The target was a peptidase A2 domain-containing protein from Bacillota, possibly represented here by a single domain. Its binding site combined a hydrophobic patch on a helix with largely polar strands and loops that exposed backbone groups for hydrogen bonding.

Target sequence: MRQFTLNMNIKYQRPIVELKSWHNFEALLDTGAFFPVWTVDETILEMLGGTFLRKDITFSGFGGRTKGNLYKLQSMVIGDLIFPNTHIIACKDLQDVPFQLILSATMFQNLIYEIDDKNHRFNVTIPDDESNVRNLRIEDANGRLHILCHSA

Starting minibinder, 63 residues: NNHPGLSPEEKERLEEEYRRQQDQLNRQFKREMAAAKGKAEKIAIFERIQAMPEQARKDYEAA

Modelled complex:
């Protein structure tokens, strides 16, 4: 069983975690989001290896229904989790929030995770039958976008 | 360990100051990105701001 921890604080009445792989980046843990959401300028996402896929998709997440641009990112790393060729949504309407990324609960599907506010920790346990390498993909089924996330 | 030998109150004050500095950097980053006029300027902002958290982290960990 493999475990990792991210520093976490309640900010703006929301659980905010510090990311290890991108200095000064913080992420919102948001169970209402389907996809990871990028709140920084798309130029930076492209510099980090993002490839534009689709304009103006509608999704549910932070603040209700909104629109964003769909990207493929060659690799996204959250703690010890690796998401190769993952989908991410860039949302211009969120460029004023004080965090850079929104993490959806689907990214942690079939994992064990714990918000430990007393110790300022977000703890993730990867069961022996799961992998730290995860596929997160968007499928278009009859005009509806669906998300899948599972061990590789 | 983060702060050996500090009282709980001293540890909390140090952590709060670190969080305040991180919040200031995030706000500065968002303001500068919103005002930037082109890709080269945006990349330069990102690279500069990325370096600042490393120094703040070193200062925090040294205390």
């Amino acid at each position: 069983m493999r475990q990792f921890t991210l520093n976490m604080n309640i900010k703006y009445q929301r659980p905010i975690v510090e990311l290890k792989s991108w200095h000064n980046f913080e992420a919102l843990l948001d169970t209402g989001a389907f996809f990871p959401v990028w709140t920084v300028d798309e130029t930076i996402l492209e510099m980090l290896g993002g490839t534009f896929l689709r304009k103006d998709i509608t999704f549910s997440g932070f603040g209700g229904r909104t629109k964003g641009n769909l990207y493929k990112l060659q690799s996204m790393v959250i703690g010890d989790l690796i998401f190769p060729n993952t989908h991410i949504i860039a949302c211009k309407d969120l460029q004023d929030v004080p965090f850079q990324l929104i993490l959806s609960a689907t990214m942690f599907q079939n994992l064990i995770y714990e918000i430990d506010d007393k110790n300022h920790r977000f703890n993730v346990t990867i069961p022996d039958d799961e992998s730290n390498v995860r596929n997160l993909r968007i499928e278009d089924a009859n005009g509806r976008l669906h998300i899948l996330c599972h061990s590789a | 360990n983060n702060h050996p030998g500090l009282s709980p109150e001293e540890k909390e004050r140090l952590e709060e100051e670190y969080r305040r500095q991180q919040d200031q950097l995030n706000r500065q980053f968002k303001r500068e990105m919103a005002a930037a006029k082109g890709k080269a300027e945006k990349i330069a902002i990102f690279e500069r701001i990325q370096a600042m958290p490393e120094q703040a982290r070193k200062d925090y960990e040294a205390a």

All structures and outcomes below were predicted computationally, and none was tested by experiment.

Two binder helices formed the starting interface. On helix 1, D23, N26 and K30 made hydrogen bonds, while F29 lay against target V40 and M33 against target D41 and I44. On helix 2, K42 formed a salt bridge with target D41, and F46 covered target F25, I44, M47 and L48. This design was the first lead, and each variant was built on and compared with the current lead.

## Variant 1: Y18Q/E54D

The Y18Q/E54D variant was predicted to be detrimental. Y18 on helix 1 had only grazed target E18, and E54 on helix 2 had lacked a steady partner, yet the variant could not be placed reliably on the target. Those sparse contacts did not explain the loss.

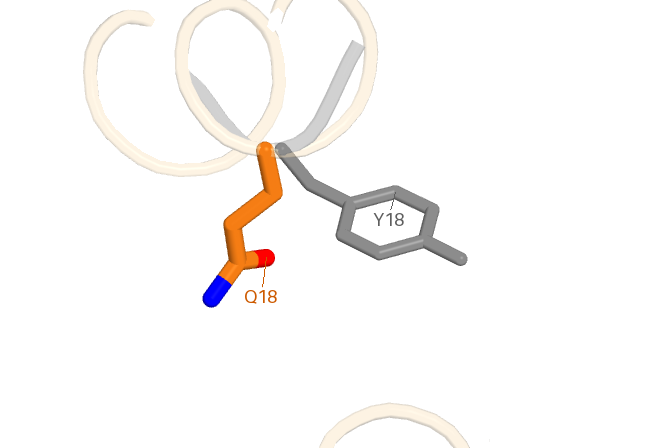
Y18Q, with the old binder overlaid on the new pose and no target residue near enough to draw; close-ups show old side chains gray, new ones orange and target residues blue. Throughout, dashed lines are the polar contacts of just the one model drawn; only those that persist from model to model count as bonds in the text.

## Variant 2: P53K

With P53K in place, the binder far outperformed the current lead in the predictions. P53 on helix 2 had rested against target N24, whereas K53 hydrogen-bonded to that residue's backbone. Binder E54 and R57 also gained hydrogen bonds to target N24. Proline lacks a backbone amide hydrogen and strains helices, so replacing it may have helped position these neighbors. P53K was carried forward.

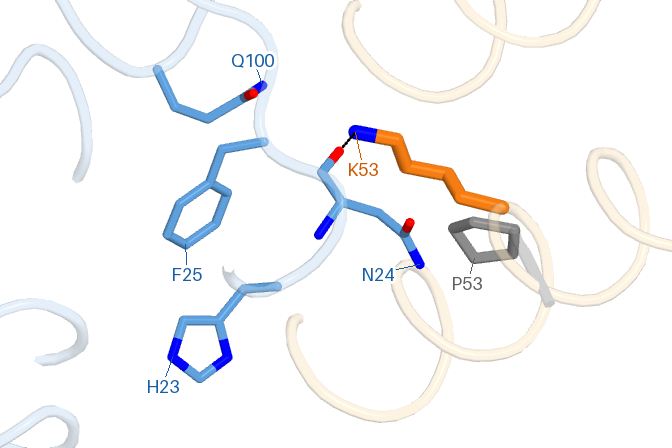
P53K beside target H23, N24, F25 and Q100.

## Variant 3: E15K

The E15K substitution severely compromised predicted affinity. E15 on helix 1 had brushed target H120, while K15 found no steady partner and the binder adopted a different pose. Losing so faint a contact did not by itself account for the drop.

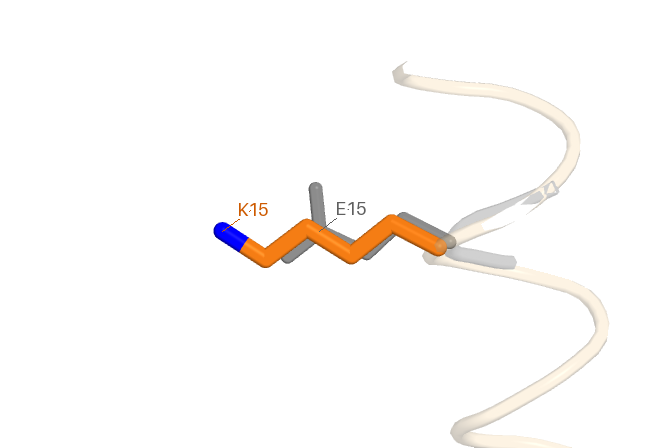
E15K in an overlay of the two binders, with no target residue close enough to show.

## Variant 4: N26R/M33R

Modeling N26R/M33R suggested greatly impaired binding. On helix 1, N26 had hydrogen-bonded to target E26, Q100 and the P98 backbone, and M33 had lain against target D41 and I44. With both replaced, no dependable pose emerged. Arginine may have been too long for the first site or too polar for the second.

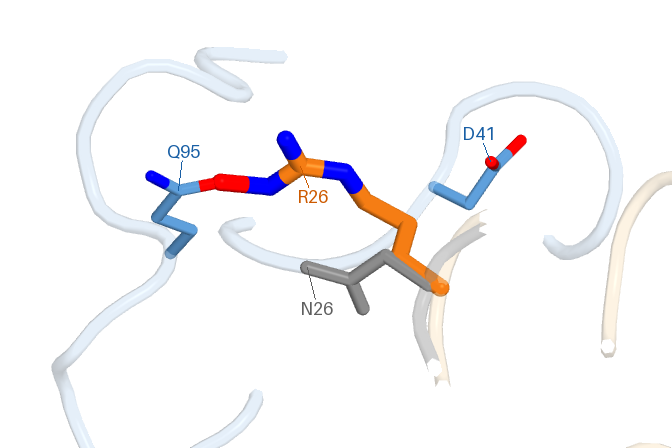
N26R in overlay, with target D41 and Q95.

## Variant 5: F46K/E54S

The F46K/E54S change hurt predicted binding badly. F46 had covered the target's hydrophobic patch and E54 had hydrogen-bonded to target N24, but the variant's placement was uncertain. Burying a charge in place of an aromatic ring is usually costly, making F46K a plausible cause, though it was not tested alone.

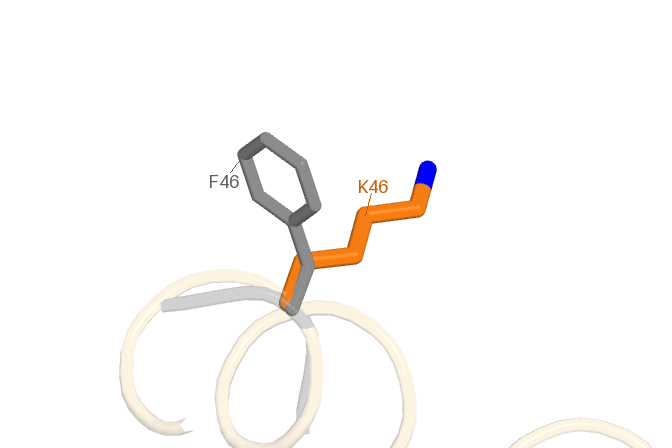
F46K in overlay, with no target residue within drawing range.

## Variant 6: I43M/Q50M

I43M/Q50M was a predicted regression from the current lead. On helix 2, M43 kept isoleucine's contact with target M47. M50 leaned on target F25, giving up glutamine's hydrogen bond to the target H23 backbone. Binder K30 and R57 also lost hydrogen bonds. These polar losses may have outweighed the new contacts made by binder E15, Y18 and F46.

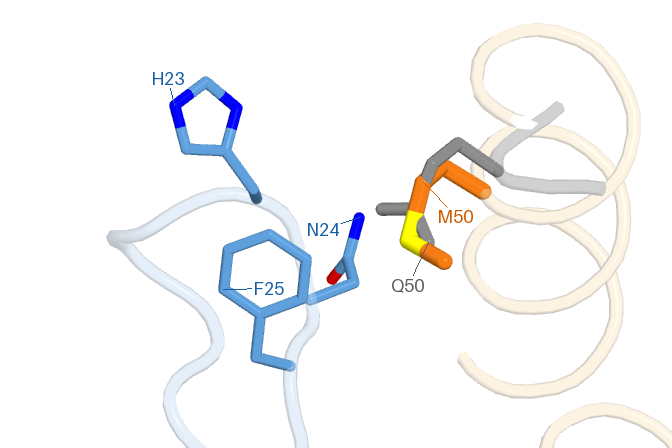
Q50M beside target H23, N24 and F25.

## Variant 7: F29L

The computed verdict on F29L was beneficial. F29 had pressed against target V40, while the smaller leucine only skimmed target V40 and Q100. Neighboring binder K30 gained packing against target T39 and Q95, and binder Q50 against target F25, although some contacts disappeared, including K30's bond to the target T39 backbone. Less bulk may have let helix 1 settle more comfortably. F29L joined the current lead.

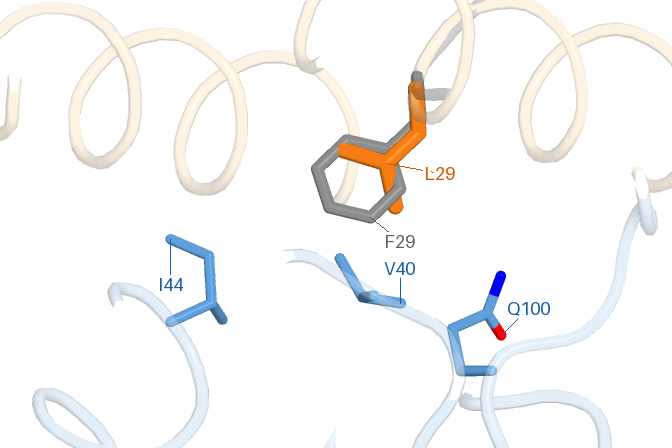
F29L beside target V40, I44 and Q100.

## Variant 8: E15L/Q22M

Carrying E15L/Q22M, the binder was predicted to fall far short of the current lead. Both helix 1 residues had made only glancing contacts, E15 with target N9 and H120, and Q22 with target N24 and E26. In the altered pose, L15 had no stable partner and M22 lay against target D96.

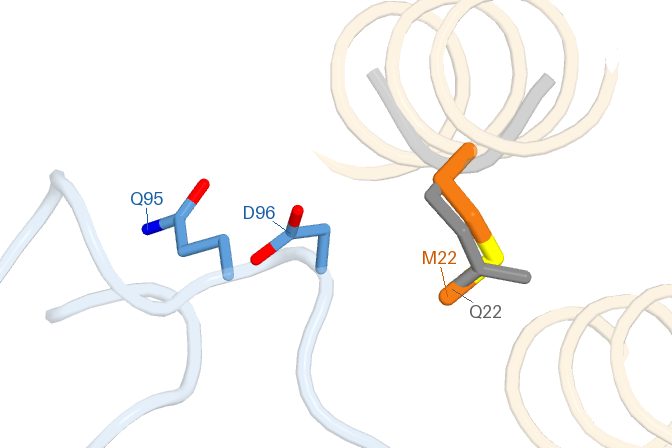
Q22M in overlay, with target Q95 and D96.

## Variant 9: E15L

E15L alone sharply reduced predicted affinity. The light contacts with target N9 and H120 again vanished and the pose changed. Q22M was therefore not needed for a large loss, and glutamate may have helped orient this particular lead.

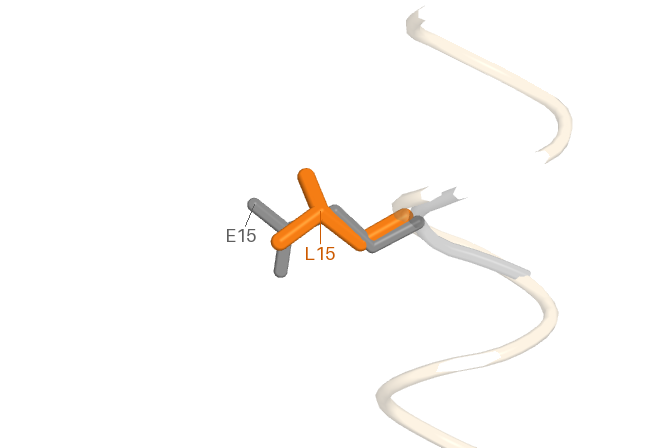
E15L in overlay, with no target residue near enough to draw.

## Variant 10: R19N/M33L

When modeled, R19N/M33L appeared to enhance binding. R19 on helix 1 had reached target N9 and K11, and N19 retained only the latter contact. M33 had by now been packing against target I44 alone, whereas L33 also met target D41. Removing a positive charge beside a target lysine may have helped, as may leucine's fit, but their effects were not separated. Both substitutions were carried forward.

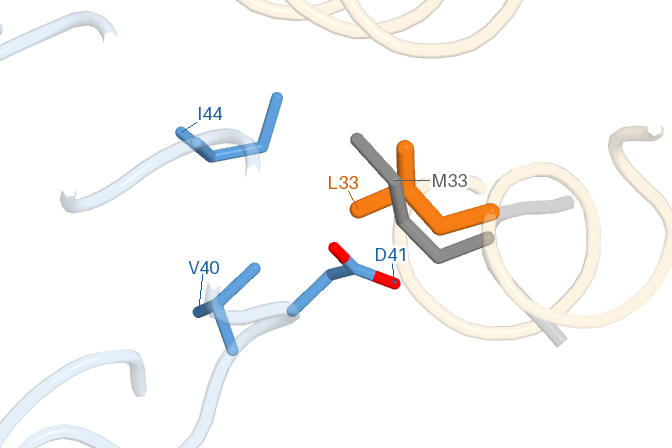
M33L beside target V40, D41 and I44.

## Variant 11: E15L

On the updated lead, E15L was roughly neutral for predicted binding. E15 now hydrogen-bonded to target H120, and leucine gave up that bond while packing against target N9 and H120. The contrast with variant 9 suggested that R19N/M33L had made the pose less dependent on this position.

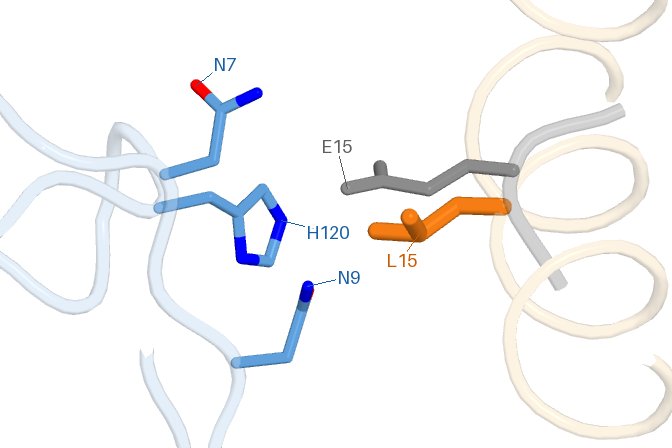
E15L beside target N7, N9 and H120.

## Variant 12: K42L/E54K

K42L/E54K marked a large computed regression from the current lead. K42 had paired with target D41 and rested against target T43. In the changed pose, L42 met target M47 instead, while binder position 54 traded a faint contact with target N24 for one with target E26. The lost salt bridge was a likely contributor, although the charge reversal could also have mattered.

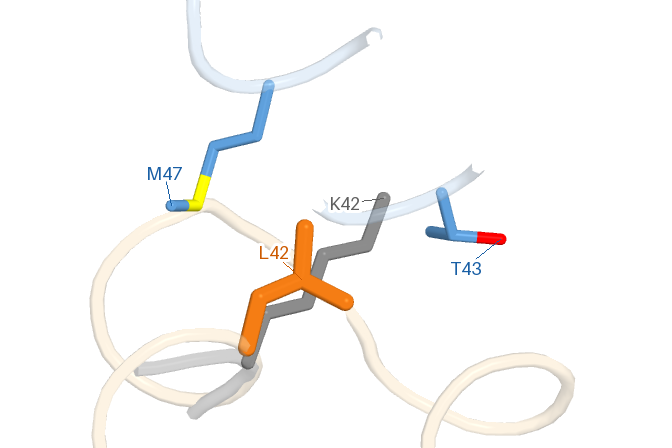
K42L in overlay, with target T43 and M47.

## Variant 13: E54N

The E54N variant was predicted to be inconsequential. Asparagine turned a marginal contact with target N24 into a hydrogen bond. Exposed hydrogen bonds compete with water, which may explain the lack of benefit, and E54 was retained.

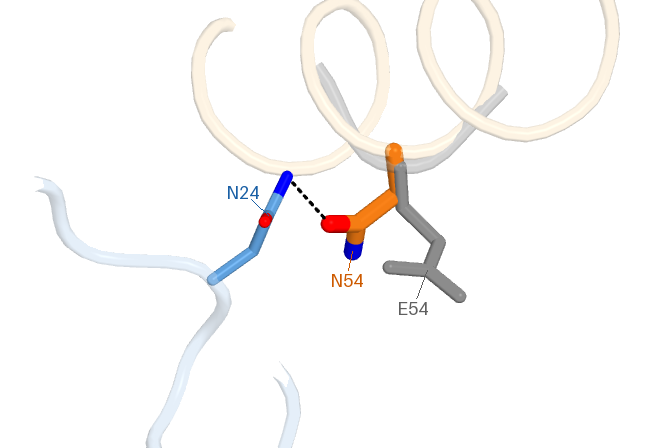
E54N beside target N24.

## Variant 14: E15K

With E15K in place, the binder roughly matched the current lead in predicted binding. Like glutamate, lysine both packed against and hydrogen-bonded to target H120, whose ring can act as donor or acceptor. The substitution was not kept, but comparison with variant 3 showed how strongly its effect depended on the surrounding design.

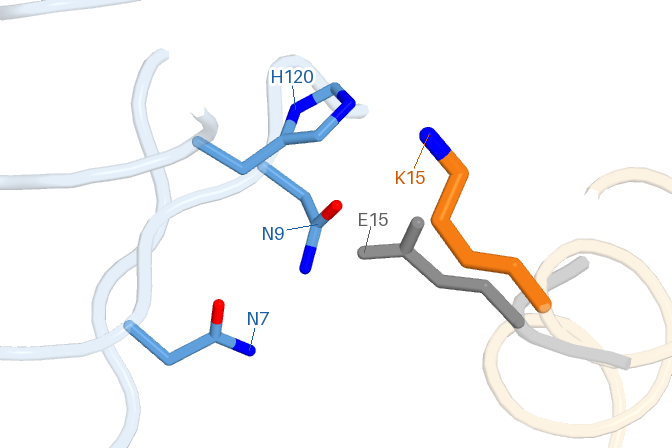
E15K beside target N7, N9 and H120.

## Variant 15: I43W

The I43W substitution spared predicted affinity without improving it. Isoleucine had contacted target M47, and tryptophan extended to target I44 and L48 as well. Binder F46 meanwhile lost target M47, so the larger ring may simply have redistributed the packing. I43 stayed.

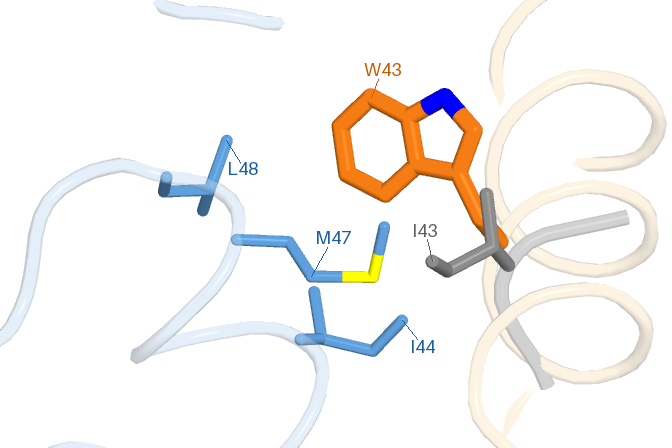
I43W beside target I44, M47 and L48.

## Variant 16: Y18H

In the model, Y18H left binding essentially unaffected. Histidine preserved tyrosine's hydrogen bond to target E18 but not its packing, and binder R57 regained a bond to target N24. Either polar ring seemed adequate, and Y18 was kept.

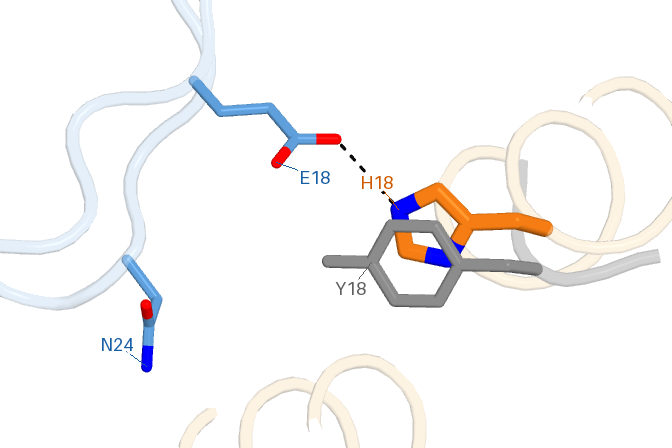
Y18H beside target E18 and N24.

## What the predictions favored

The best design carried R19N/F29L/M33L/P53K and ranked far above the start, with a confidently predicted interface.

Final sequence: NNHPGLSPEEKERLEEEYNRQQDQLNRQLKRELAAAKGKAEKIAIFERIQAMKEQARKDYEAA

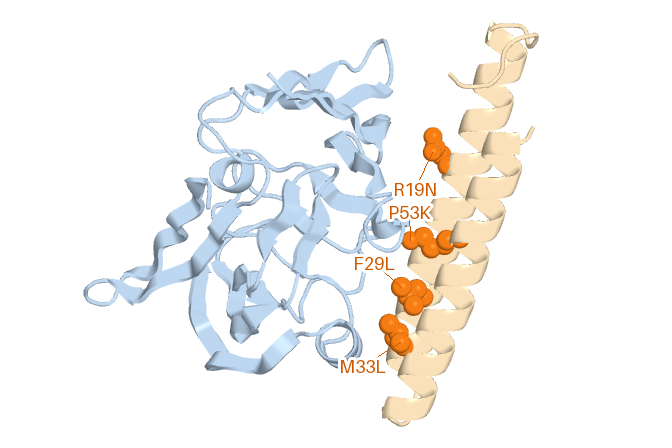
The final complex, with the target pale blue, the binder pale orange and side chains differing from the start as orange spheres.

On binder helix 1, the predictions favored a polar center: D23 pairing with target K11, a compact amide at 26 bridging target E26 and Q100, and K30 bonding to the backbone of target T39, L94, V97 and F99. Leucine was preferred to phenylalanine at binder position 29, and N19 with L33 was favored as a pair.

On helix 2, the favored design placed F46 and a hydrophobic residue at 43 over the target's nonpolar patch, with K42 beside target D41. Binder Q50 and K53 supplied hydrogen bonds to the backbone of target H23 and N24.

The predictions argued against proline at binder position 53 and, on the evidence of paired substitutions only, against arginines at 26 and 33, lysine at 46, or nonpolar replacements for K42 and Q50. Binder positions 15, 18, 43 and 54 tolerated the single substitutions tried in the final design, but position 15 had been highly sensitive in earlier leads, so such tolerance should be rechecked whenever the rest of the binder changes.